Fitting a minibinder to a Eubacteriales helix-turn-helix transcriptional regulator

The surface this minibinder covers on its target, a helix-turn-helix transcriptional regulator from Eubacteriales, is largely helical, with leucine, isoleucine and phenylalanine side chains lying among charged groups. The binder meets it with three helices in 75 residues. All structures and binding outcomes here come from computation rather than measurement.

Target sequence: MDYIQIGRRIRNIRKSKNMTQEKLAEIVDISLTHMSHIETGSTKLSLPVLAKISRALHTSTDELLFGKAQPLSPVTLNRIAELFEHCSARDICIMTDILLATKATLDKNR

Starting binder: SWADGLSPAQRRRAYQDSLVGLRTLRALILRRFRSGKASPEDRRFFIAMFDRALEAARPLFSPMEREVLREPLRQ

Predicted complex (target, then binder):
Amino acid sequence: MDYIQIGRRIRNIRKSKNMTQEKLAEIVDISLTHMSHIETGSTKLSLPVLAKISRALHTSTDELLFGKAQPLSPVTLNRIAELFEHCSARDICIMTDILLATKATLDKNR
Amino acid sequence: SWADGLSPAQRRRAYQDSLVGLRTLRALILRRFRSGKASPEDRRFFIAMFDRALEAARPLFSPMEREVLREPLRQ
């Protein structure tokens, strides 16, 4: 986990909402010092605190932890979506299991 | 685990590739859920499928990261 990047995302979103670090710490119910360490990546962030911050900033824990999603190309995404729409749930699960087993074998025999 | 033999650069690449894949798979599953075409049994199959994919990537992610990845499927 990259706590420095997580802290940077928190600071950027907070500043975009014209919110002081002190105000965010108050909403989340932690000390200003603790919030400062979170934003600099100087401390490990717990899931309960991350969830409170995401609610206060009107964003998701997924986006705070991982950043904005980087989608596949529209062509590739459409091809995958078409496959899913025309296959049963069971067929998709079988195909996925085969792919995972194949990858595991490739990684083991590298 | 299979990740133990990876160089730091290989591990970062595997992490990023797996993250993109898991978030994409989750988005496709949620799209199918919103369409109304997924029976309760289908939903169980898709959630189990996501959980198997997440487990295969277990060495790359912390417990917190795994929890956050899975959370949107609980609803």
């Amino acid at each position: 986990m990259d706590y420095i990047q997580i802290g940077r995302r928190i600071r950027n979103i907070r500043k975009s909402k014209n919110m002081t670090q002190e105000k965010l710490a108050e909403i989340v119910d932690i000390s200003l010092t603790h919030m400062s360490h979170i934003e600099t990546g100087s401390t490990k962030l717990s899931l309960p605190v991350l969830a409170k911050i995401s609610r206060a900033l009107h964003t998701s824990t997924d986006e705070l932890l991982f950043g904005k999603a980087q989608p596949l190309s529209p062509v590739t995404l459409n091809r995958i979506a078409e496959l899913f729409e025309h296959c049963s749930a069971r067929d998709i699960c079988i195909m996925t299991d085969i792919l995972l087993a194949t990858k595991a074998t490739l990684d083991k025999n590298r | 685990s299979w990740a133990d033999g990876l160089s730091p650069a290989q591990r970062r690449r595997a992490y990023q590739d797996s993250l993109v894949g898991l978030r994409t798979l989750r988005a496709l599953i949620l799209r199918r859920f919103r369409s109304g075409k997924a029976s309760p049994e289908d939903r169980r199959f898709f959630i189990a499928m996501f959980d198997r994919a997440l487990e295969a990537a277990r060495p790359l992610f912390s417990p917190m990261e795994r929890e956050v990845l899975r959370e949107p499927l609980r609803q």

Each step alters the reference, the best design so far. Target residues are marked as such; all other residues, and all substitutions, belong to the binder.

Problem 1. What does Leu25Lys/Arg32Gln do to the starting binder?

Solution. It is predicted to diminish binding sharply. Leu25 originally grazes target Phe84, whose backbone accepts a hydrogen bond from Arg32. The variant cannot be placed reliably, perhaps because lysine brings charge to a nonpolar spot or glutamine cannot reach that backbone.

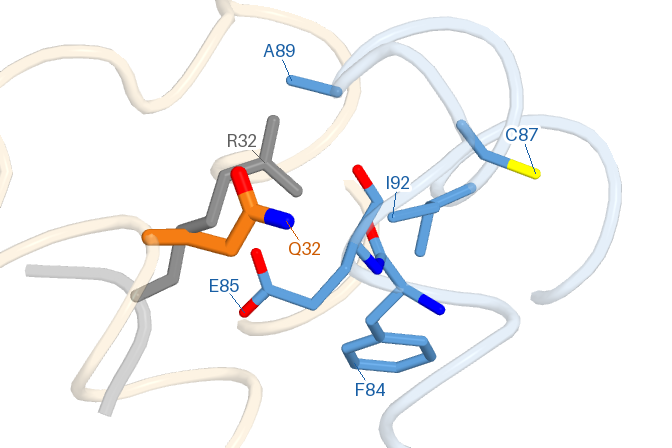
Arg32Gln overlaid on the reference pose near target Phe84 and Cys87, with the old side chain gray, the new one orange and target residues blue. In every panel, a dashed line is a polar contact in that particular model; the text counts only contacts that most of the models share.

Problem 2. How does Glu65Leu/Leu69Ile fare?

Solution. It underperforms badly in silico. Glu65 rests against target Met1, Leu65 and Phe66, and its replacement loses target Leu65. Position 69 keeps target Phe66, while Met64 loses target Ser46. Extra hydrophobicity apparently cannot make up for an altered fit.

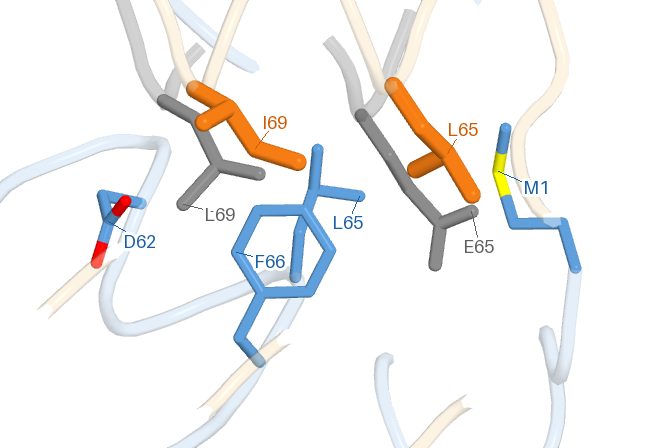
Glu65Leu/Leu69Ile beside target Met1, Leu65 and Phe66.

Problem 3. What follows from Ala27Ile/Met49Ala?

Solution. The pair is predicted to boost binding and becomes the reference. Position 27 has no stable partner before or after. Ala49 gives up target Ile92 but keeps target Cys93 and Thr96. Meanwhile Phe45, Phe46 and Ala56 gain target Cys93, Phe84 and Leu100 respectively, suggesting that the second helix settles differently.

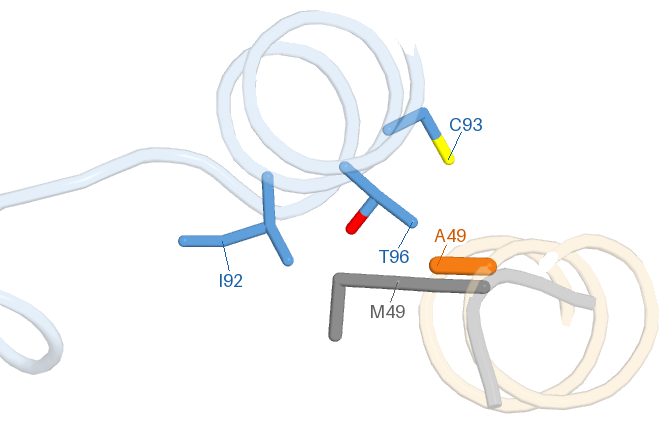
Met49Ala with target Ile92, Cys93 and Thr96.

Problem 4. How does Ser18Asp/Phe45Met/Ala49Met compare?

Solution. It outperforms the reference in silico and replaces it. Asp18 forms a salt bridge with target Lys103, where serine had no partner. Met45 keeps target Arg90 and Cys93 but loses target Ala89, and the restored Met49 regains target Ile92. Lys37 also pairs with target Glu85. Complementary charges may help, though no substitution is tested alone.

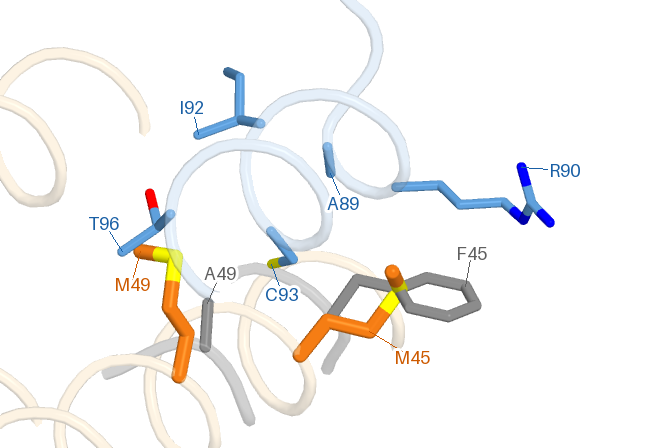
Phe45Met/Ala49Met among target Arg90, Ile92, Cys93 and Thr96.

Problem 5. What is the effect of Asp17Ser/Gly21Val?

Solution. Predicted binding is about the same, so the reference stays. Both positions newly engage target Lys103, Ser17 by hydrogen bonding and Val21 by packing. Possibly offsetting this, Asp18 approaches the like-charged target Asp107, and the second helix loses contacts with target Ile92 and Leu100.

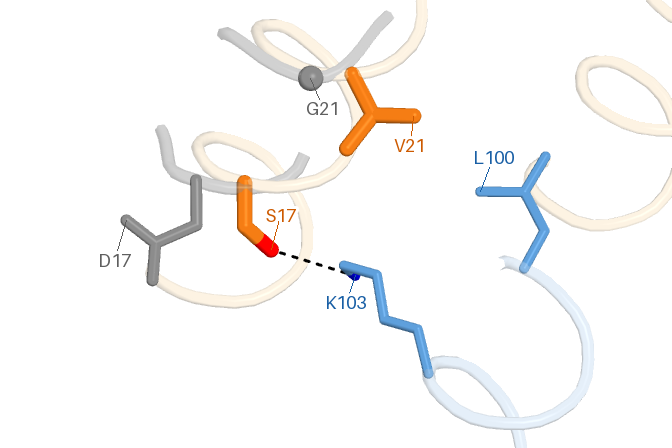
Asp17Ser/Gly21Val near target Leu100 and Lys103.

Problem 6. What happens with Leu19Ile/Arg26Asn?

Solution. Predicted binding is greatly diminished, and no dependable model of the complex emerges. In the reference, Leu19 lies against target Phe66 and Arg26 pairs with target Asp62. Short, neutral asparagine cannot form that salt bridge, and isoleucine's branching may also fit the ring poorly.

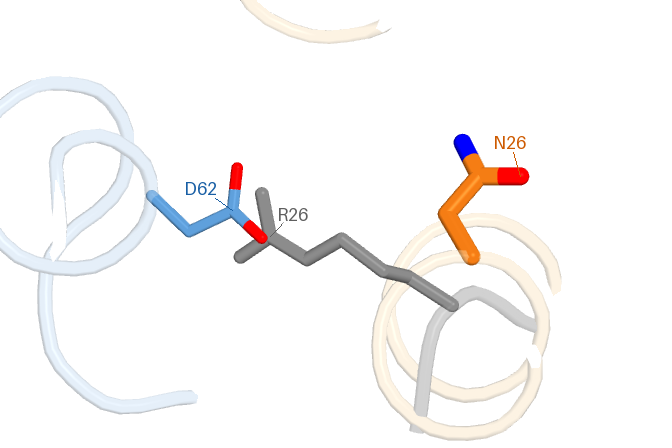
Arg26Asn with target Asp62.

Problem 7. Where does Thr24Ile/Leu28Arg lead?

Solution. This step underperforms severely in silico, leaving the binder's placement uncertain. Beforehand, Thr24 touches target Leu72, and Leu28 nestles among target Leu77, Ile80, Ala81 and Phe84. Burying arginine's charge in that oily patch would probably be costly.

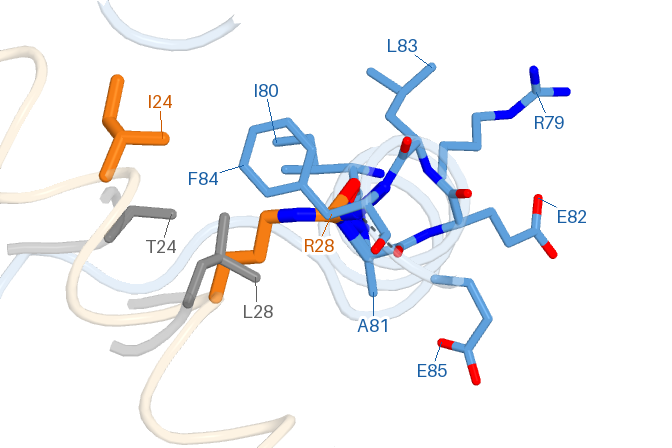
Thr24Ile/Leu28Arg with target Ile80, Ala81 and Phe84.

Problem 8. How does the design respond to Phe46Leu/Glu65Tyr?

Solution. The substitutions are predicted to diminish binding steeply. Phe46 normally covers target Ala89, Ile92 and Cys93. Leucine may underfill that space, while tyrosine may crowd Glu65's site beside target Met1 and Phe66, but the variant yields no trustworthy arrangement to check.

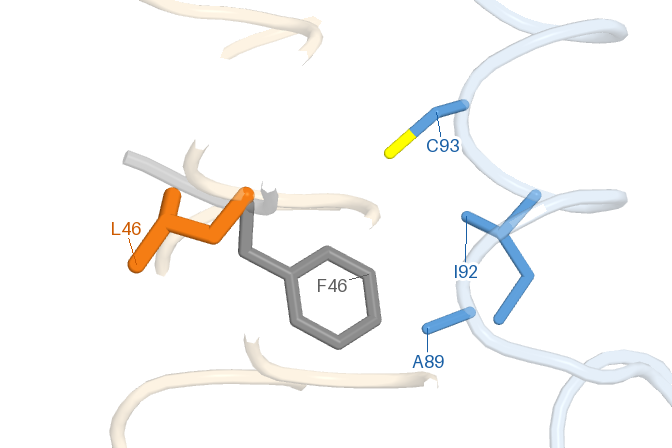
Phe46Leu overlaid on the reference pose beside target Ala89, Ile92 and Cys93.

Problem 9. What comes of Thr24Met/Arg52Phe/Glu65Tyr?

Solution. In silico, it underperforms by a wide margin, with no clear binding mode. Phenylalanine cannot reproduce Arg52's salt bridge to target Asp97, and the other substitutions add bulk where the reference meets target Leu72 and Phe66. Glu65Tyr recurs from the previous step, making it suspect without isolating it.

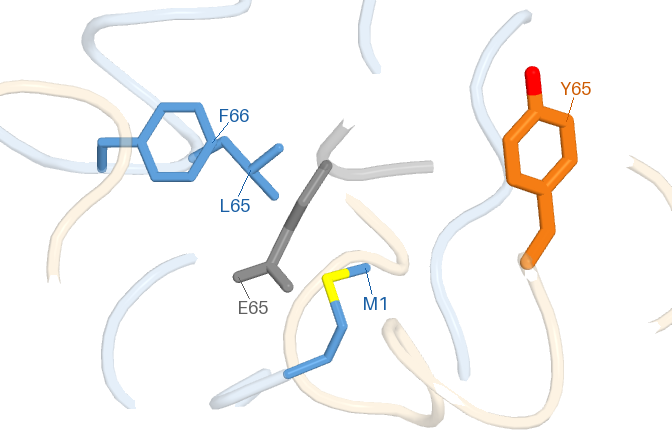
Glu65Tyr overlaid on the reference pose near target Met1, Leu65 and Phe66.

Problem 10. How does Arg32Phe/Val68Tyr perform?

Solution. Modelled binding diminishes greatly. Arg32's hydrogen bonds to the backbone of target Phe84 and Cys87 give way to glancing contact, as phenylalanine's side chain has no donor. Tyr68 keeps target Thr61 and Leu65 but trades target Asp62 and Phe66 for target Leu47. Lys37's salt bridge also disappears.

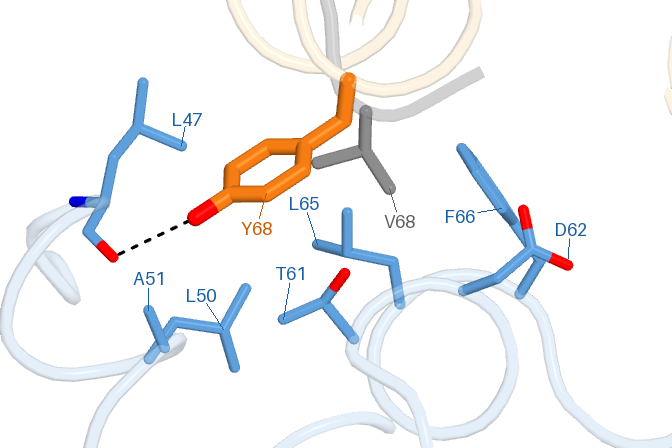
Val68Tyr amid target Leu47, Thr61, Asp62, Leu65 and Phe66.

Problem 11. What does Ile27Lys/Ala56Gly bring?

Solution. It roughly matches the reference in silico and is not kept. Ile27 by now touches target Pro71 and Leu77; lysine retains the latter, plausibly through its hydrocarbon stem. Neither alanine nor glycine at 56 makes a lasting contact, so little seems to be lost.

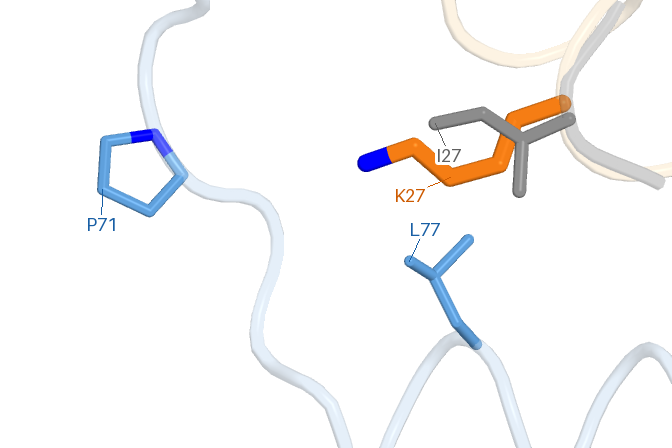
Ile27Lys beside target Pro71 and Leu77.

Problem 12. How does Thr24Asn/Leu28Met turn out?

Solution. It is predicted to diminish binding heavily, and its docking is unresolved. Asparagine is more polar than the threonine against target Leu72, while methionine lacks the branched shape leucine presents to target Ile80 and Phe84. Either could spoil the fit.

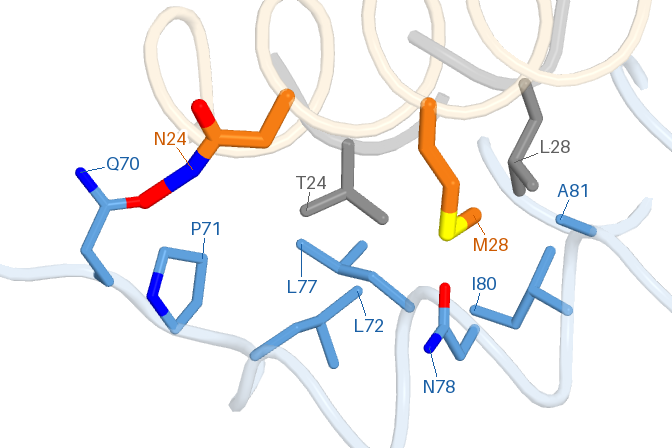
Thr24Asn/Leu28Met with target Leu72, Leu77, Ile80 and Ala81.

Problem 13. What happens with Asp17Ser/Ala56Leu?

Solution. This variant outperforms in silico and becomes the reference. Two previously unengaged positions find partners: Leu56 reaches target Leu100 and Ala104, and Ser17 hydrogen-bonds to target Lys103. Gln10 also bonds to the backbone of target Arg110, although Asp18 nears target Asp107 and some packing elsewhere lapses. Since Asp17Ser brought no net gain alongside Gly21Val, leucine's nonpolar reach is the likelier, though unproven, explanation.

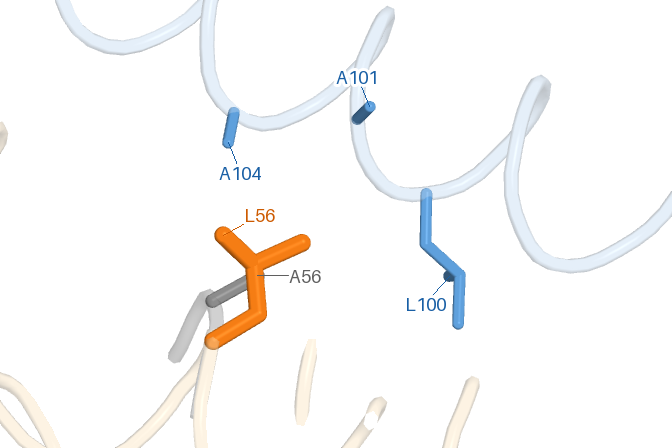
Ala56Leu with target Leu100, Ala101 and Ala104.

Problem 14. What results from Leu28His/Phe46Leu/Glu65Asp?

Solution. Expected binding diminishes drastically, and the binder finds no convincing position. Histidine adds polarity where Leu28 meets target Ile80 and Phe84. The smaller residues at 46 and 65 may fall short of target Ile92 and Phe66 respectively, so three packing sites could suffer together.

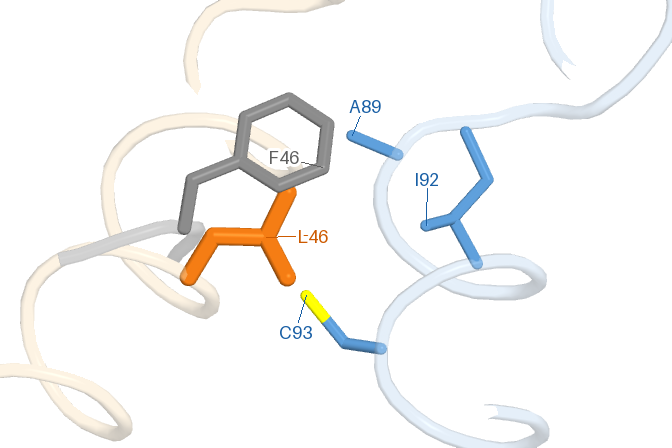
Phe46Leu superimposed on the reference pose near target Ala89, Ile92 and Cys93.

Problem 15. How does Thr24Ile/Met49His/Leu69Phe compare?

Solution. It underperforms in silico. Positions 24 and 69 keep target Leu72 and Phe66 respectively. His49 retains target Cys93, swaps packing for a hydrogen bond at target Thr96 and touches target Asp97. However, Arg52 loses its salt bridge to that aspartate and Leu56 leaves target Leu100, which may outweigh the gains.

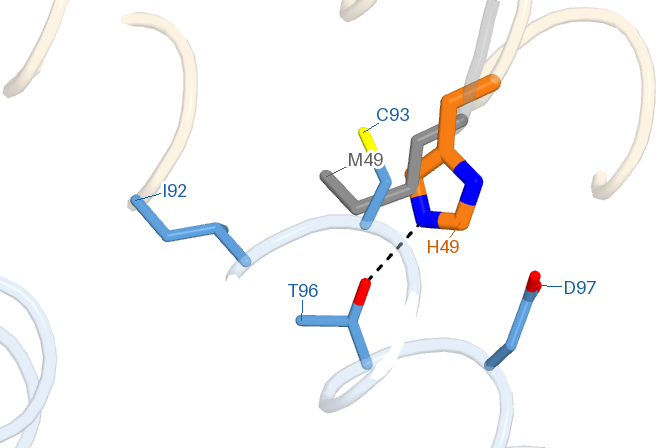
Met49His near target Cys93, Thr96 and Asp97.

Problem 16. What is the effect of Leu28Tyr/Met49Ala?

Solution. The pair is predicted to diminish binding strongly. Tyr28 keeps leucine's partners, but positions 49 and 25 lose target Thr96, and Asp18 loses its salt bridge to target Lys103. Because Met49Ala appeared in an earlier improvement, tyrosine's bulk is the more plausible cause.

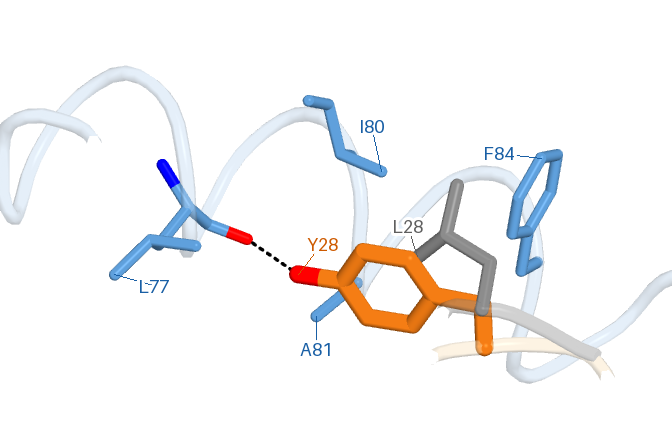
Leu28Tyr among target Leu77, Ile80, Ala81 and Phe84.

Problem 17. How does Ser62Trp/Glu65Leu fare?

Solution. It greatly underperforms in silico, with no reliable bound structure. Ser62, in a loop, only brushes target Met1, and tryptophan may crowd it. Glu65Leu also accompanied the large drop in step 2, hinting that glutamate suits this site better.

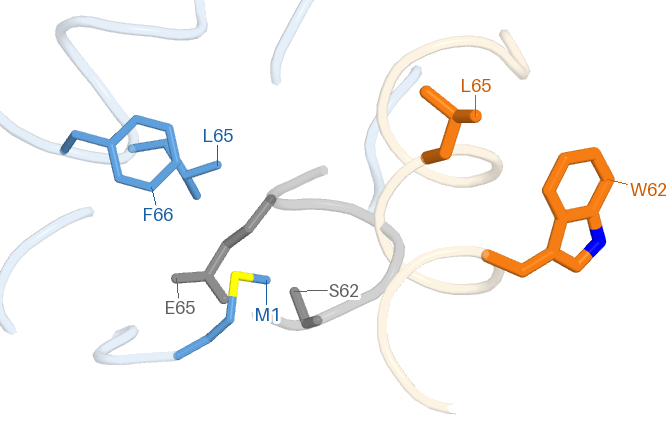
Ser62Trp/Glu65Leu overlaid on the reference pose beside target Met1, Leu65 and Phe66.

Problem 18. What does Thr24Trp/Val68Asn do?

Solution. Predicted binding diminishes sharply. Trp24 keeps target Leu72 and adds target Leu77. Asn68 hydrogen-bonds to target Thr61 and Asp62, where valine simply packed, while Trp2 loses target Asp107. These contacts do not readily explain so large a drop.

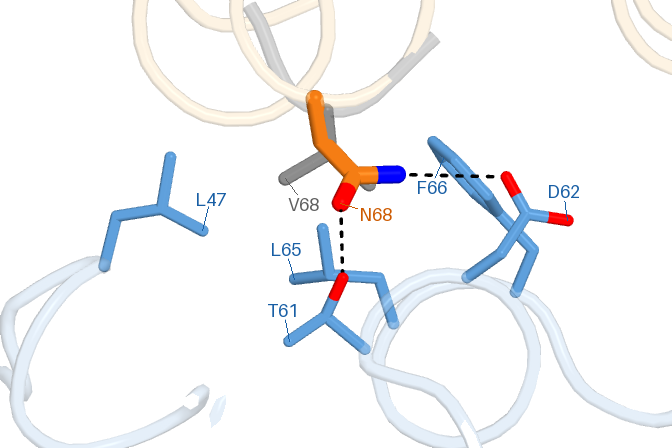
Val68Asn with target Thr61, Asp62 and Leu65.

The best design comes from step 13 and far outperforms the start in silico, with a confidently modelled interface. Its net substitutions are Asp17Ser/Ser18Asp/Ala27Ile/Phe45Met/Ala56Leu.

Final binder: SWADGLSPAQRRRAYQSDLVGLRTLRILILRRFRSGKASPEDRRMFIAMFDRALELARPLFSPMEREVLREPLRQ

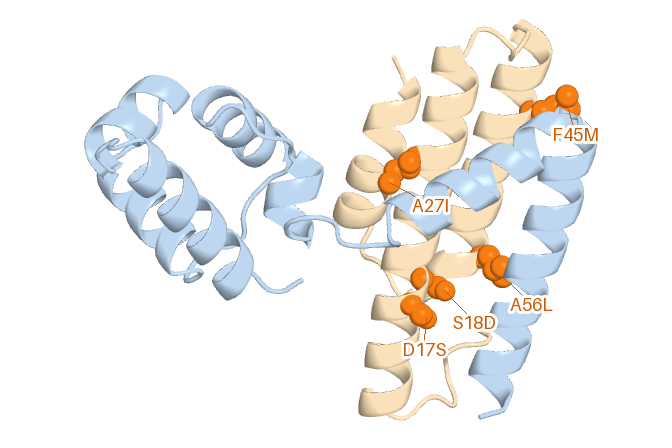
The final complex, with the target pale blue, the binder pale orange and side chains differing from the start as orange spheres.

The predictions favor closely fitted nonpolar side chains: Leu28 against target Ile80, Ala81 and Phe84; Phe46 against target Ala89, Ile92 and Cys93; Leu56 against target Leu100 and Ala104; Leu19 and Leu69 on target Phe66; and compact Val68 beside target Thr61 and Leu65. They also favor keeping Thr24 and Glu65 as packing residues.

Around these, the preferred design matches charges, with Arg23 and Arg26 facing target Asp62, Lys37 facing target Glu85, Arg52 facing target Asp97 and Asp18 facing target Lys103, while Arg32 donates hydrogen bonds to the target backbone. Positions 27 and 49 appear more adaptable. Because substitutions came in groups, single-position lessons remain inferences, but the predictions favor avoiding charge or extra bulk at 28, reshaping at 24, 46, 65 and 68, and removal of the interface arginines.